# A nanobody against a Scytonema SH3 domain-containing protein

The starting design is a 123-residue nanobody that sits against strands and loops of an SH3 domain-containing protein from an unclassified Scytonema. The target sequence may be just one domain of that protein. Every structure and binding effect here comes from computation, not experiment.

Target: MLGCPQYDTWYVFKNHVDIQPETSGSIAEVLVINAPSGLNVREQADTSARELGKIPNGSKVYVYGEGKDNDGLRWIQVKSNNWVASNGWVATEYLKILSVR

Starting design: QVQLVESGGGLVQAGGSLRLSCAASGRTSSLYTMAWFRQAPGKEREFVAAVFRSGNTNYADSVKGRFTISRDNAKNTVFLQMNSLKPEDTAVYYCAASDKGFIQEDDSLFDYWGQGTQVTVSS

Predicted starting complex, target first:
């Protein structure tokens, strides 16, 4: 069974005809694990794409948008953060969901 | 739709081995994470092991070094090789799958479930 949505955020939005999720916000907070050398952040959802930086193992970050398939991996976007100055792509198999927005 | 069917459970003496299988059918192209969970009588269902489409794996601490998860992507089948079995491994083992590809040890984040197969480890 899927978890419930966040109560306080959803409930304060109008609960009528079409309830839109926040379009520019993160979709989840995640923990980077199983990445002892750090998690590569790539310019594109592609294992050969330029590496923009690494997010250290054990870090919490937000992920955005819809996932993408490429190179046998599932990819999701991160936005600029303490370790990478621009938006980029990370492989989801190193991300543990902490909370869903 | 995705259906998951487990097999290979049974009775085994402590120290023994079993191999569980889980066959997926239906729309299997988006199954990025496949996993095993288990539920002992009177306990909550708990994570055992997961394998991603890439072949990367994740294990609960209680089974590391004894259990090995693997998958055959062409056959849409996941396996759990259980060695050095202990009485506390006695449980119903469930196959689960998700189309998200995140590390998911919380059973609420898995979309597809099998019916379960009983594993009993006698002392």

Numbering runs sequentially along each chain, without an antibody scheme.

The binder's CDR3 supplies most of the interface. Its G101 and I103 make backbone hydrogen bonds along target T92 to L95, while its F102 rests among target V30, I76, T92, L95 and I97. Binder E105 forms a salt bridge with target K96, and binder L109 leans on target I97. CDR2 gathers around target E93, and Y32 of CDR1 meets target D69 and R74.

## CDR2 and the flank of CDR3

Round 1 computes F52I with Q104I against the starting design, and the outcome is positive for binding. Binder I52 packs on target E93 as phenylalanine did, and position 104 still only grazes target I97. Binder E105 and L109 gain packing on target K96 and V100 respectively, while binder N56 and G101 lose hydrogen bonds to target E93. The benefit may be indirect, and neither change is isolated. Both carry forward into the parent, the best design so far.

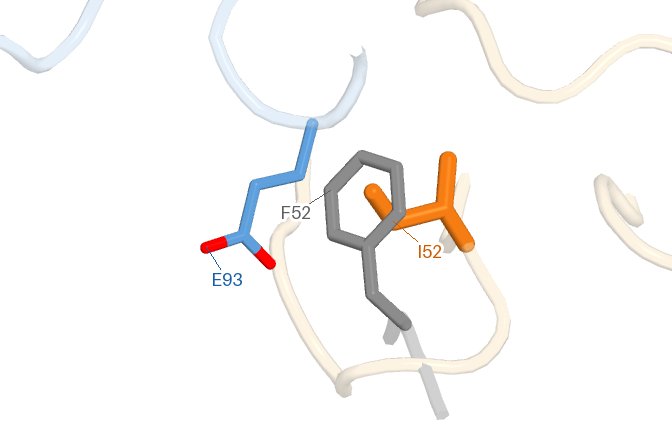
F52I beside target E93, with the old side chain gray, the new one orange and the target's residues blue. Each close-up shows one of several predicted models, with close polar atoms joined by dashes; the description keeps to bonds found in a majority of the models.

In round 2, L109D severely compromises predicted affinity. The parent's leucine covers target I97 and V100, whereas the variant has no reliable pose. In this arrangement, a carboxylate is probably a poor partner for those nonpolar side chains.

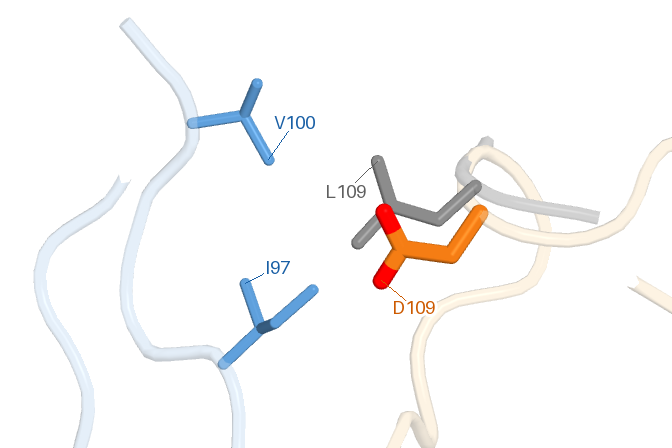
L109D beside target I97 and V100.

The computed binding call for round 3, Y32L with N56V and N58G, is a large loss. In the parent, Y32 lies against target R74, and the CDR2 asparagines only brush the target. The variant cannot be placed with confidence. Losing the aromatic ring may matter, but its effect cannot be separated from the CDR2 changes.

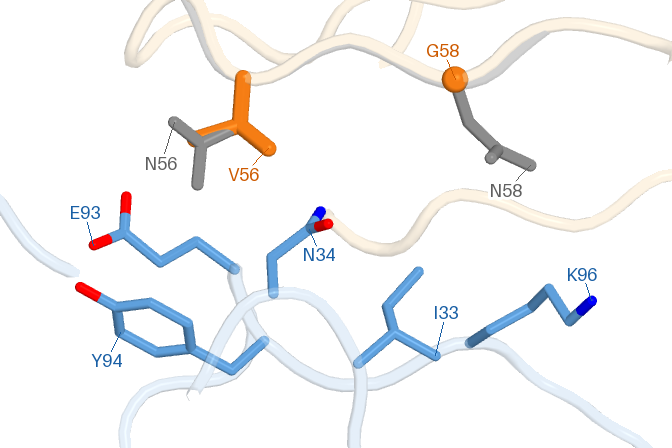
N56V and N58G laid onto the parent's pose, near target I33, N34, E93, Y94 and K96.

For round 4, the model says E105S with S108D weakens the interface. Serine scarcely reaches target K96, where glutamate offered packing and a salt bridge. Binder position 108 has no steady contact before or after, so the lost charge pair is the likelier cause, though binder L109 also slips off target V100.

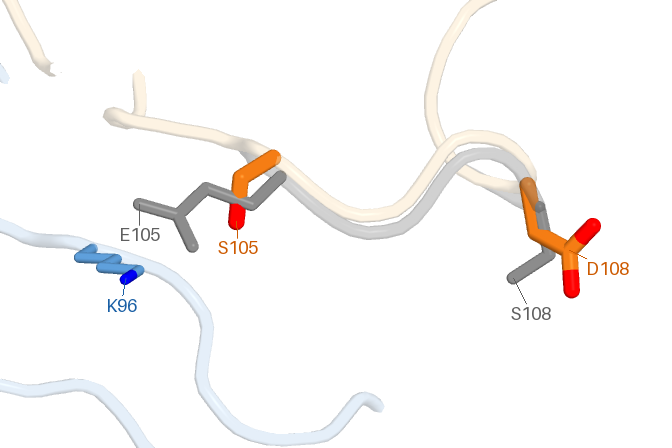
E105S and S108D with target K96.

On the round 5 prediction, R53D with L109Q would make binding much weaker. Binder R53 sits near the like-charged target R74, so reversing its charge looks helpful, yet no dependable pose emerges. Putting a polar amide where leucine met target I97 and V100 may outweigh any relief.

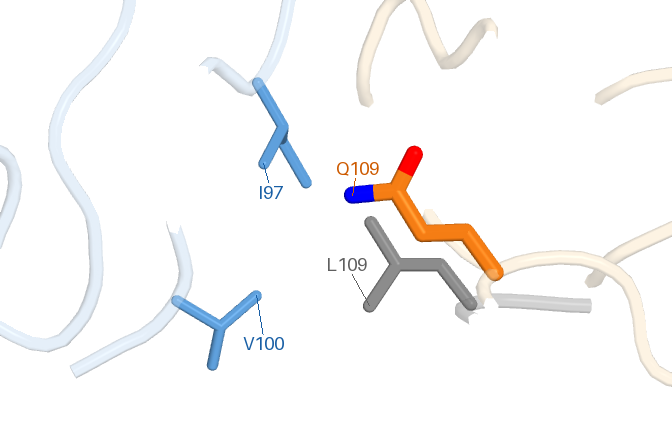
L109Q beside target I97 and V100.

## CDR3 along the target's strand

In round 6, K100E with G101W appears to compromise modelled binding badly. The parent's K100 only skims target R74, while its G101 bonds through the backbone to target T92. The variant finds no convincing pose, plausibly because such a close backbone approach leaves little room for tryptophan.

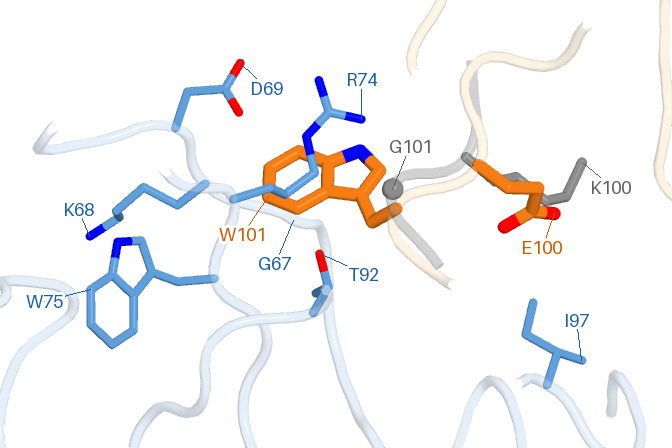
G101W and K100E laid onto the parent's pose, near target residues including D69, R74, W75 and T92.

Round 7 computes L109F against the parent, and the result is negative for binding. Phenylalanine packs on target I97 and V100 just as leucine does, so the contacts do not explain the drop.

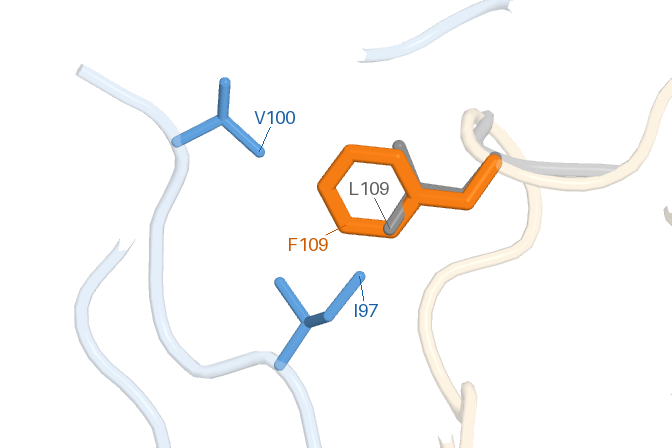
L109F beside target I97 and V100, with the parent laid onto the new pose.

In round 8, S54N with L109V sharply reduces predicted affinity. The parent's S54 hydrogen-bonds to target E93 and its L109 reaches target I97 and V100, but the variant's placement is uncertain. Valine may be too short, or asparagine may fit the hydrogen bond poorly.

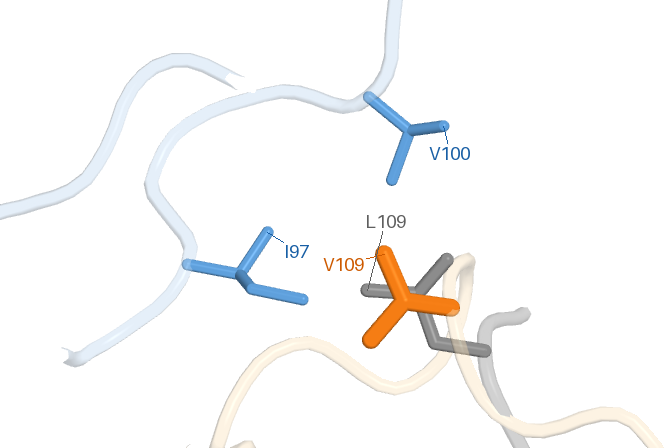
L109V beside target I97 and V100.

The predicted call for round 9, Y32H with I103P and E105W, is a heavy loss of binding. In the parent, I103 packs on target I33 and E93 to K96, and pairs its backbone with target L95 and I97. Proline lacks the amide hydrogen for such pairing, tryptophan cannot keep the salt bridge to target K96, and histidine alters the ring against target R74. Any of these could explain why no reliable pose remains.

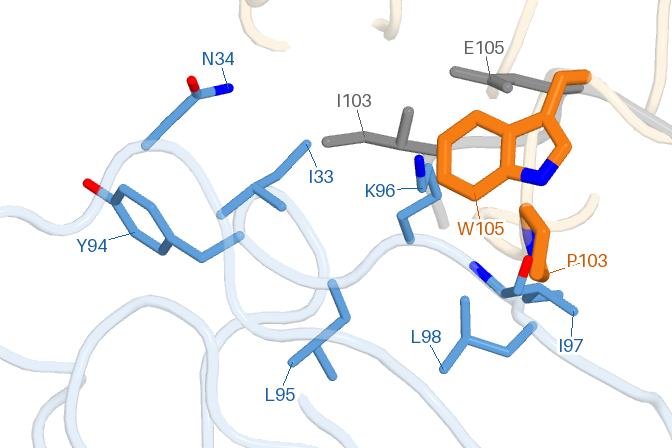
I103P and E105W laid onto the parent's pose, near target residues including I33, L95, K96 and I97.

For round 10, the model says L109T greatly weakens the interface. Leucine's packing on target I97 and V100 gives way to an unresolved pose. Threonine is shorter and more polar, which suggests that this parent depends on leucine's reach and hydrophobicity.

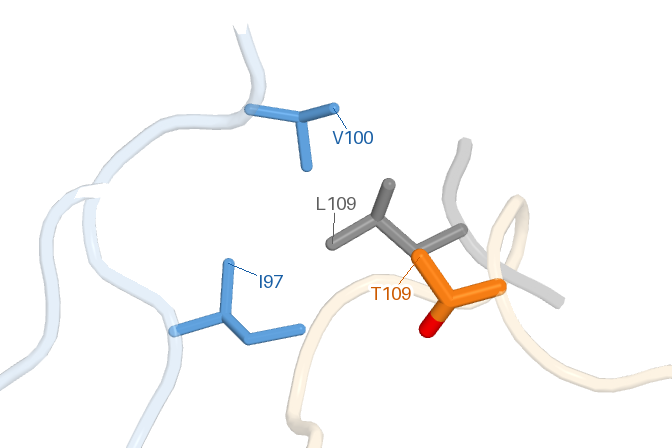
L109T beside target I97 and V100.

On the round 11 prediction, F102M with L109I would make binding far weaker. The parent's F102 fills a hollow lined by target V30, V63, I76, T92, L95 and I97, and the variant cannot be docked with confidence. Both changes stay hydrophobic, so shape probably matters, whether the flat ring at binder 102 or the branching at 109.

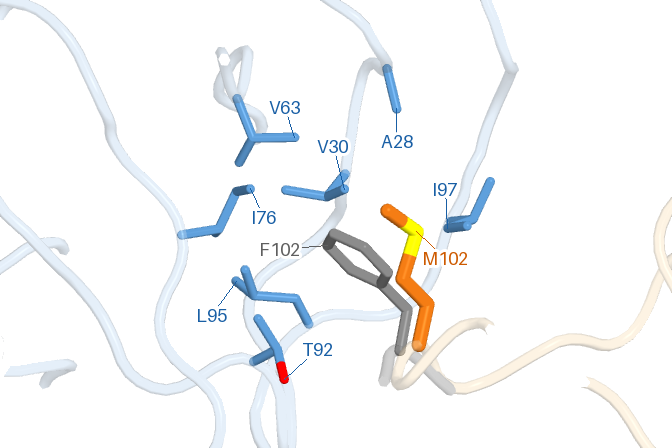
F102M laid onto the parent's pose, among target A28, V30, V63, I76, T92, L95 and I97.

## The rim of the interface

In round 12, K100L appears to boost modelled binding. Lysine only skimmed target R74, whereas leucine packs on target T9, W10 and F13. Trading a little-used positive charge for nonpolar contact is the likely benefit. The change joins the parent.

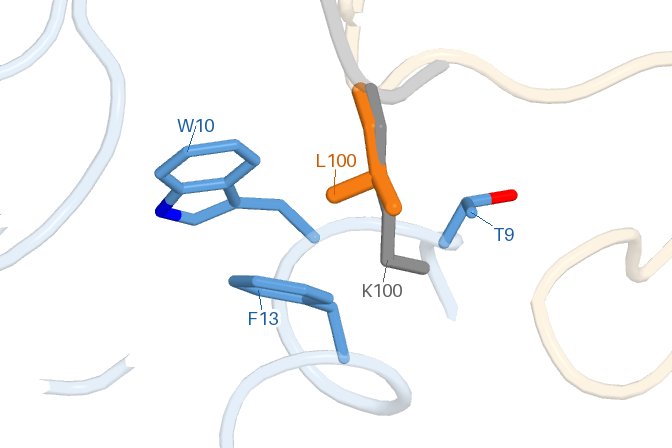
K100L beside target T9, W10 and F13, with the earlier binder laid onto the new pose.

Round 13 computes L31I, I52F and L109D against this parent, and the outcome is positive for binding. The pose shifts. Binder position 109 gives up packing on target F13, I97 and V100 for a backbone hydrogen bond to target K14. The restored F52 still lies on target E93, and binder position 31 remains without steady contact. Binder Y32 trades a hydrogen bond to target D69 for one to the backbone of target R74, and binder N58 gains one to target N34, though binder F102 leaves target V30.

L109D fared very poorly alone in round 2, so its effect seems to depend on the surrounding sequence and pose. All three changes carry forward, with none credited individually.

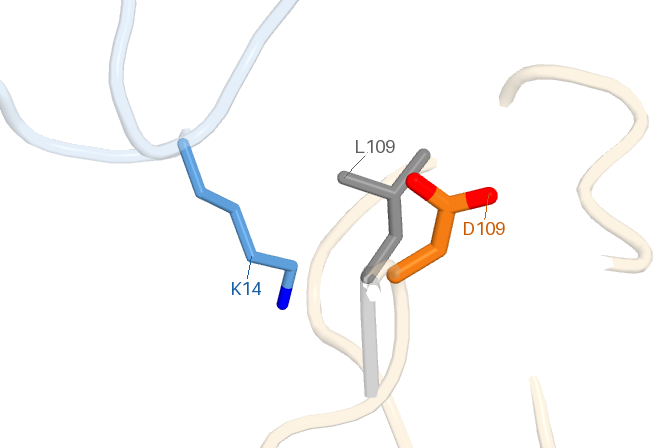
L109D beside target K14, with the earlier binder laid onto the new pose.

## Around target R74 and T92

In round 14, the combination of Y32W, D99Y and G101D severely compromises predicted affinity. The parent's Y32 and D99 both hydrogen-bond to target R74, and its G101 bonds to target T92 and E93. No trustworthy pose survives, perhaps because larger side chains crowd this close-fitting region.

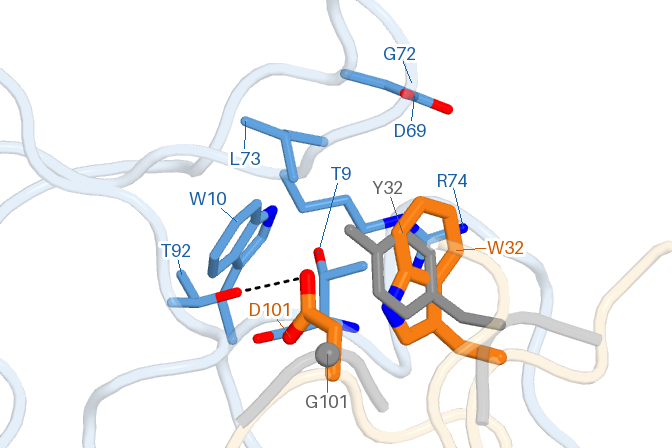
Y32W and G101D near target residues including D69, L73, R74 and T92.

The computed binding call for round 15, Y32F with N58L and D109L, is a large loss. Binder F32 packs on target L73 and R74 but drops tyrosine's hydrogen bond. Neither new leucine makes steady contact, and the bonds from those positions to target N34 and K14 disappear. A new backbone bond from binder T57 to target N34 apparently cannot compensate.

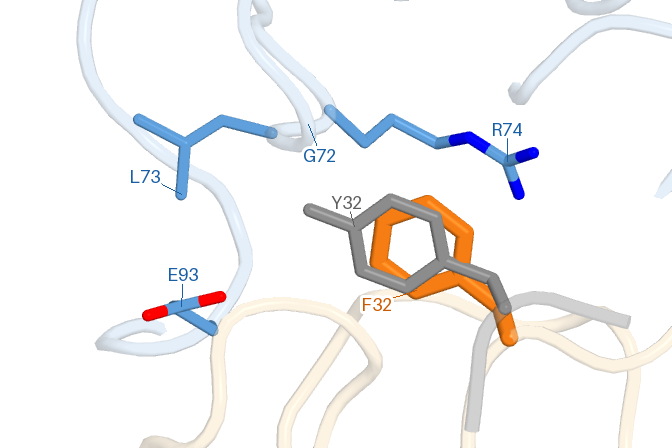
Y32F beside target G72, L73, R74 and E93.

For round 16, the model says G101D with D111E greatly weakens the interface. Binder D101 keeps the bond to target T92 and packs on target R74, but loses backbone pairing with target E93 and brings a like charge close to it. Binder E111 loses aspartate's salt bridge to target K14. Either change could be responsible.

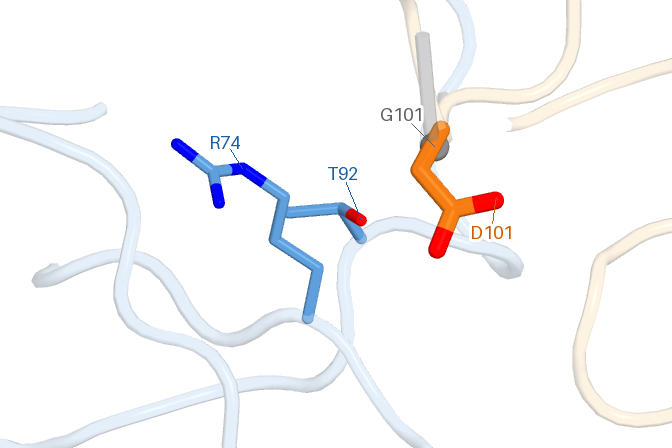
G101D beside target R74 and T92.

## The whole interface

The best design is the round 13 variant, which differs from the start by L31I, K100L, Q104I and L109D. It is predicted to bind far better than the starting design, and its interface is modelled with confidence.

Final design: QVQLVESGGGLVQAGGSLRLSCAASGRTSSIYTMAWFRQAPGKEREFVAAVFRSGNTNYADSVKGRFTISRDNAKNTVFLQMNSLKPEDTAVYYCAASDLGFIIEDDSDFDYWGQGTQVTVSS

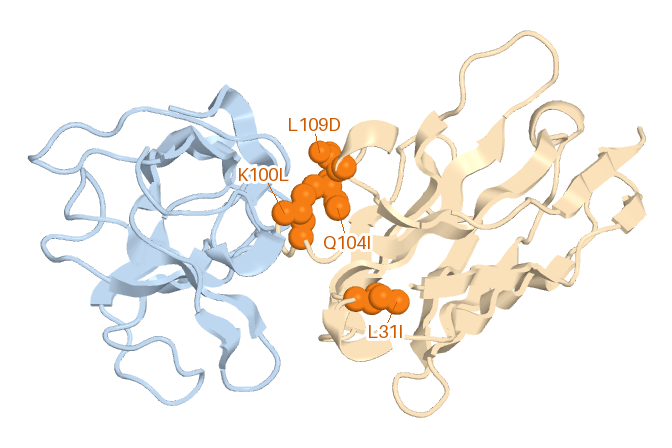
The final complex, with the target pale blue, the binder pale orange and the side chains that differ from the start as orange spheres.

The predictions favor a CDR3 that pairs its backbone with target T92 to L95, using glycine at 101, phenylalanine at 102 against target L95 and I97, and isoleucine at 103 beside target I33. Acidic side chains flank this core, with binder E105 meeting target K96 and binder D111 meeting target K14. Leucine is preferred to lysine at binder 100, where it ends up packing on target K14. At the edges, the favored design keeps hydrogen-bonding Y32, S54 and N58 for target R74, E93 and N34 respectively. Most of these preferences rest on grouped changes.

Binder position 109 depends on context: leucine is the best residue tried in the earlier pose, while aspartate belongs to the best design in the shifted one. The predictions disfavor designs that put bulk or charge at binder 101, place proline at 103, remove the ring at 102, or give up the salt bridges and edge hydrogen bonds.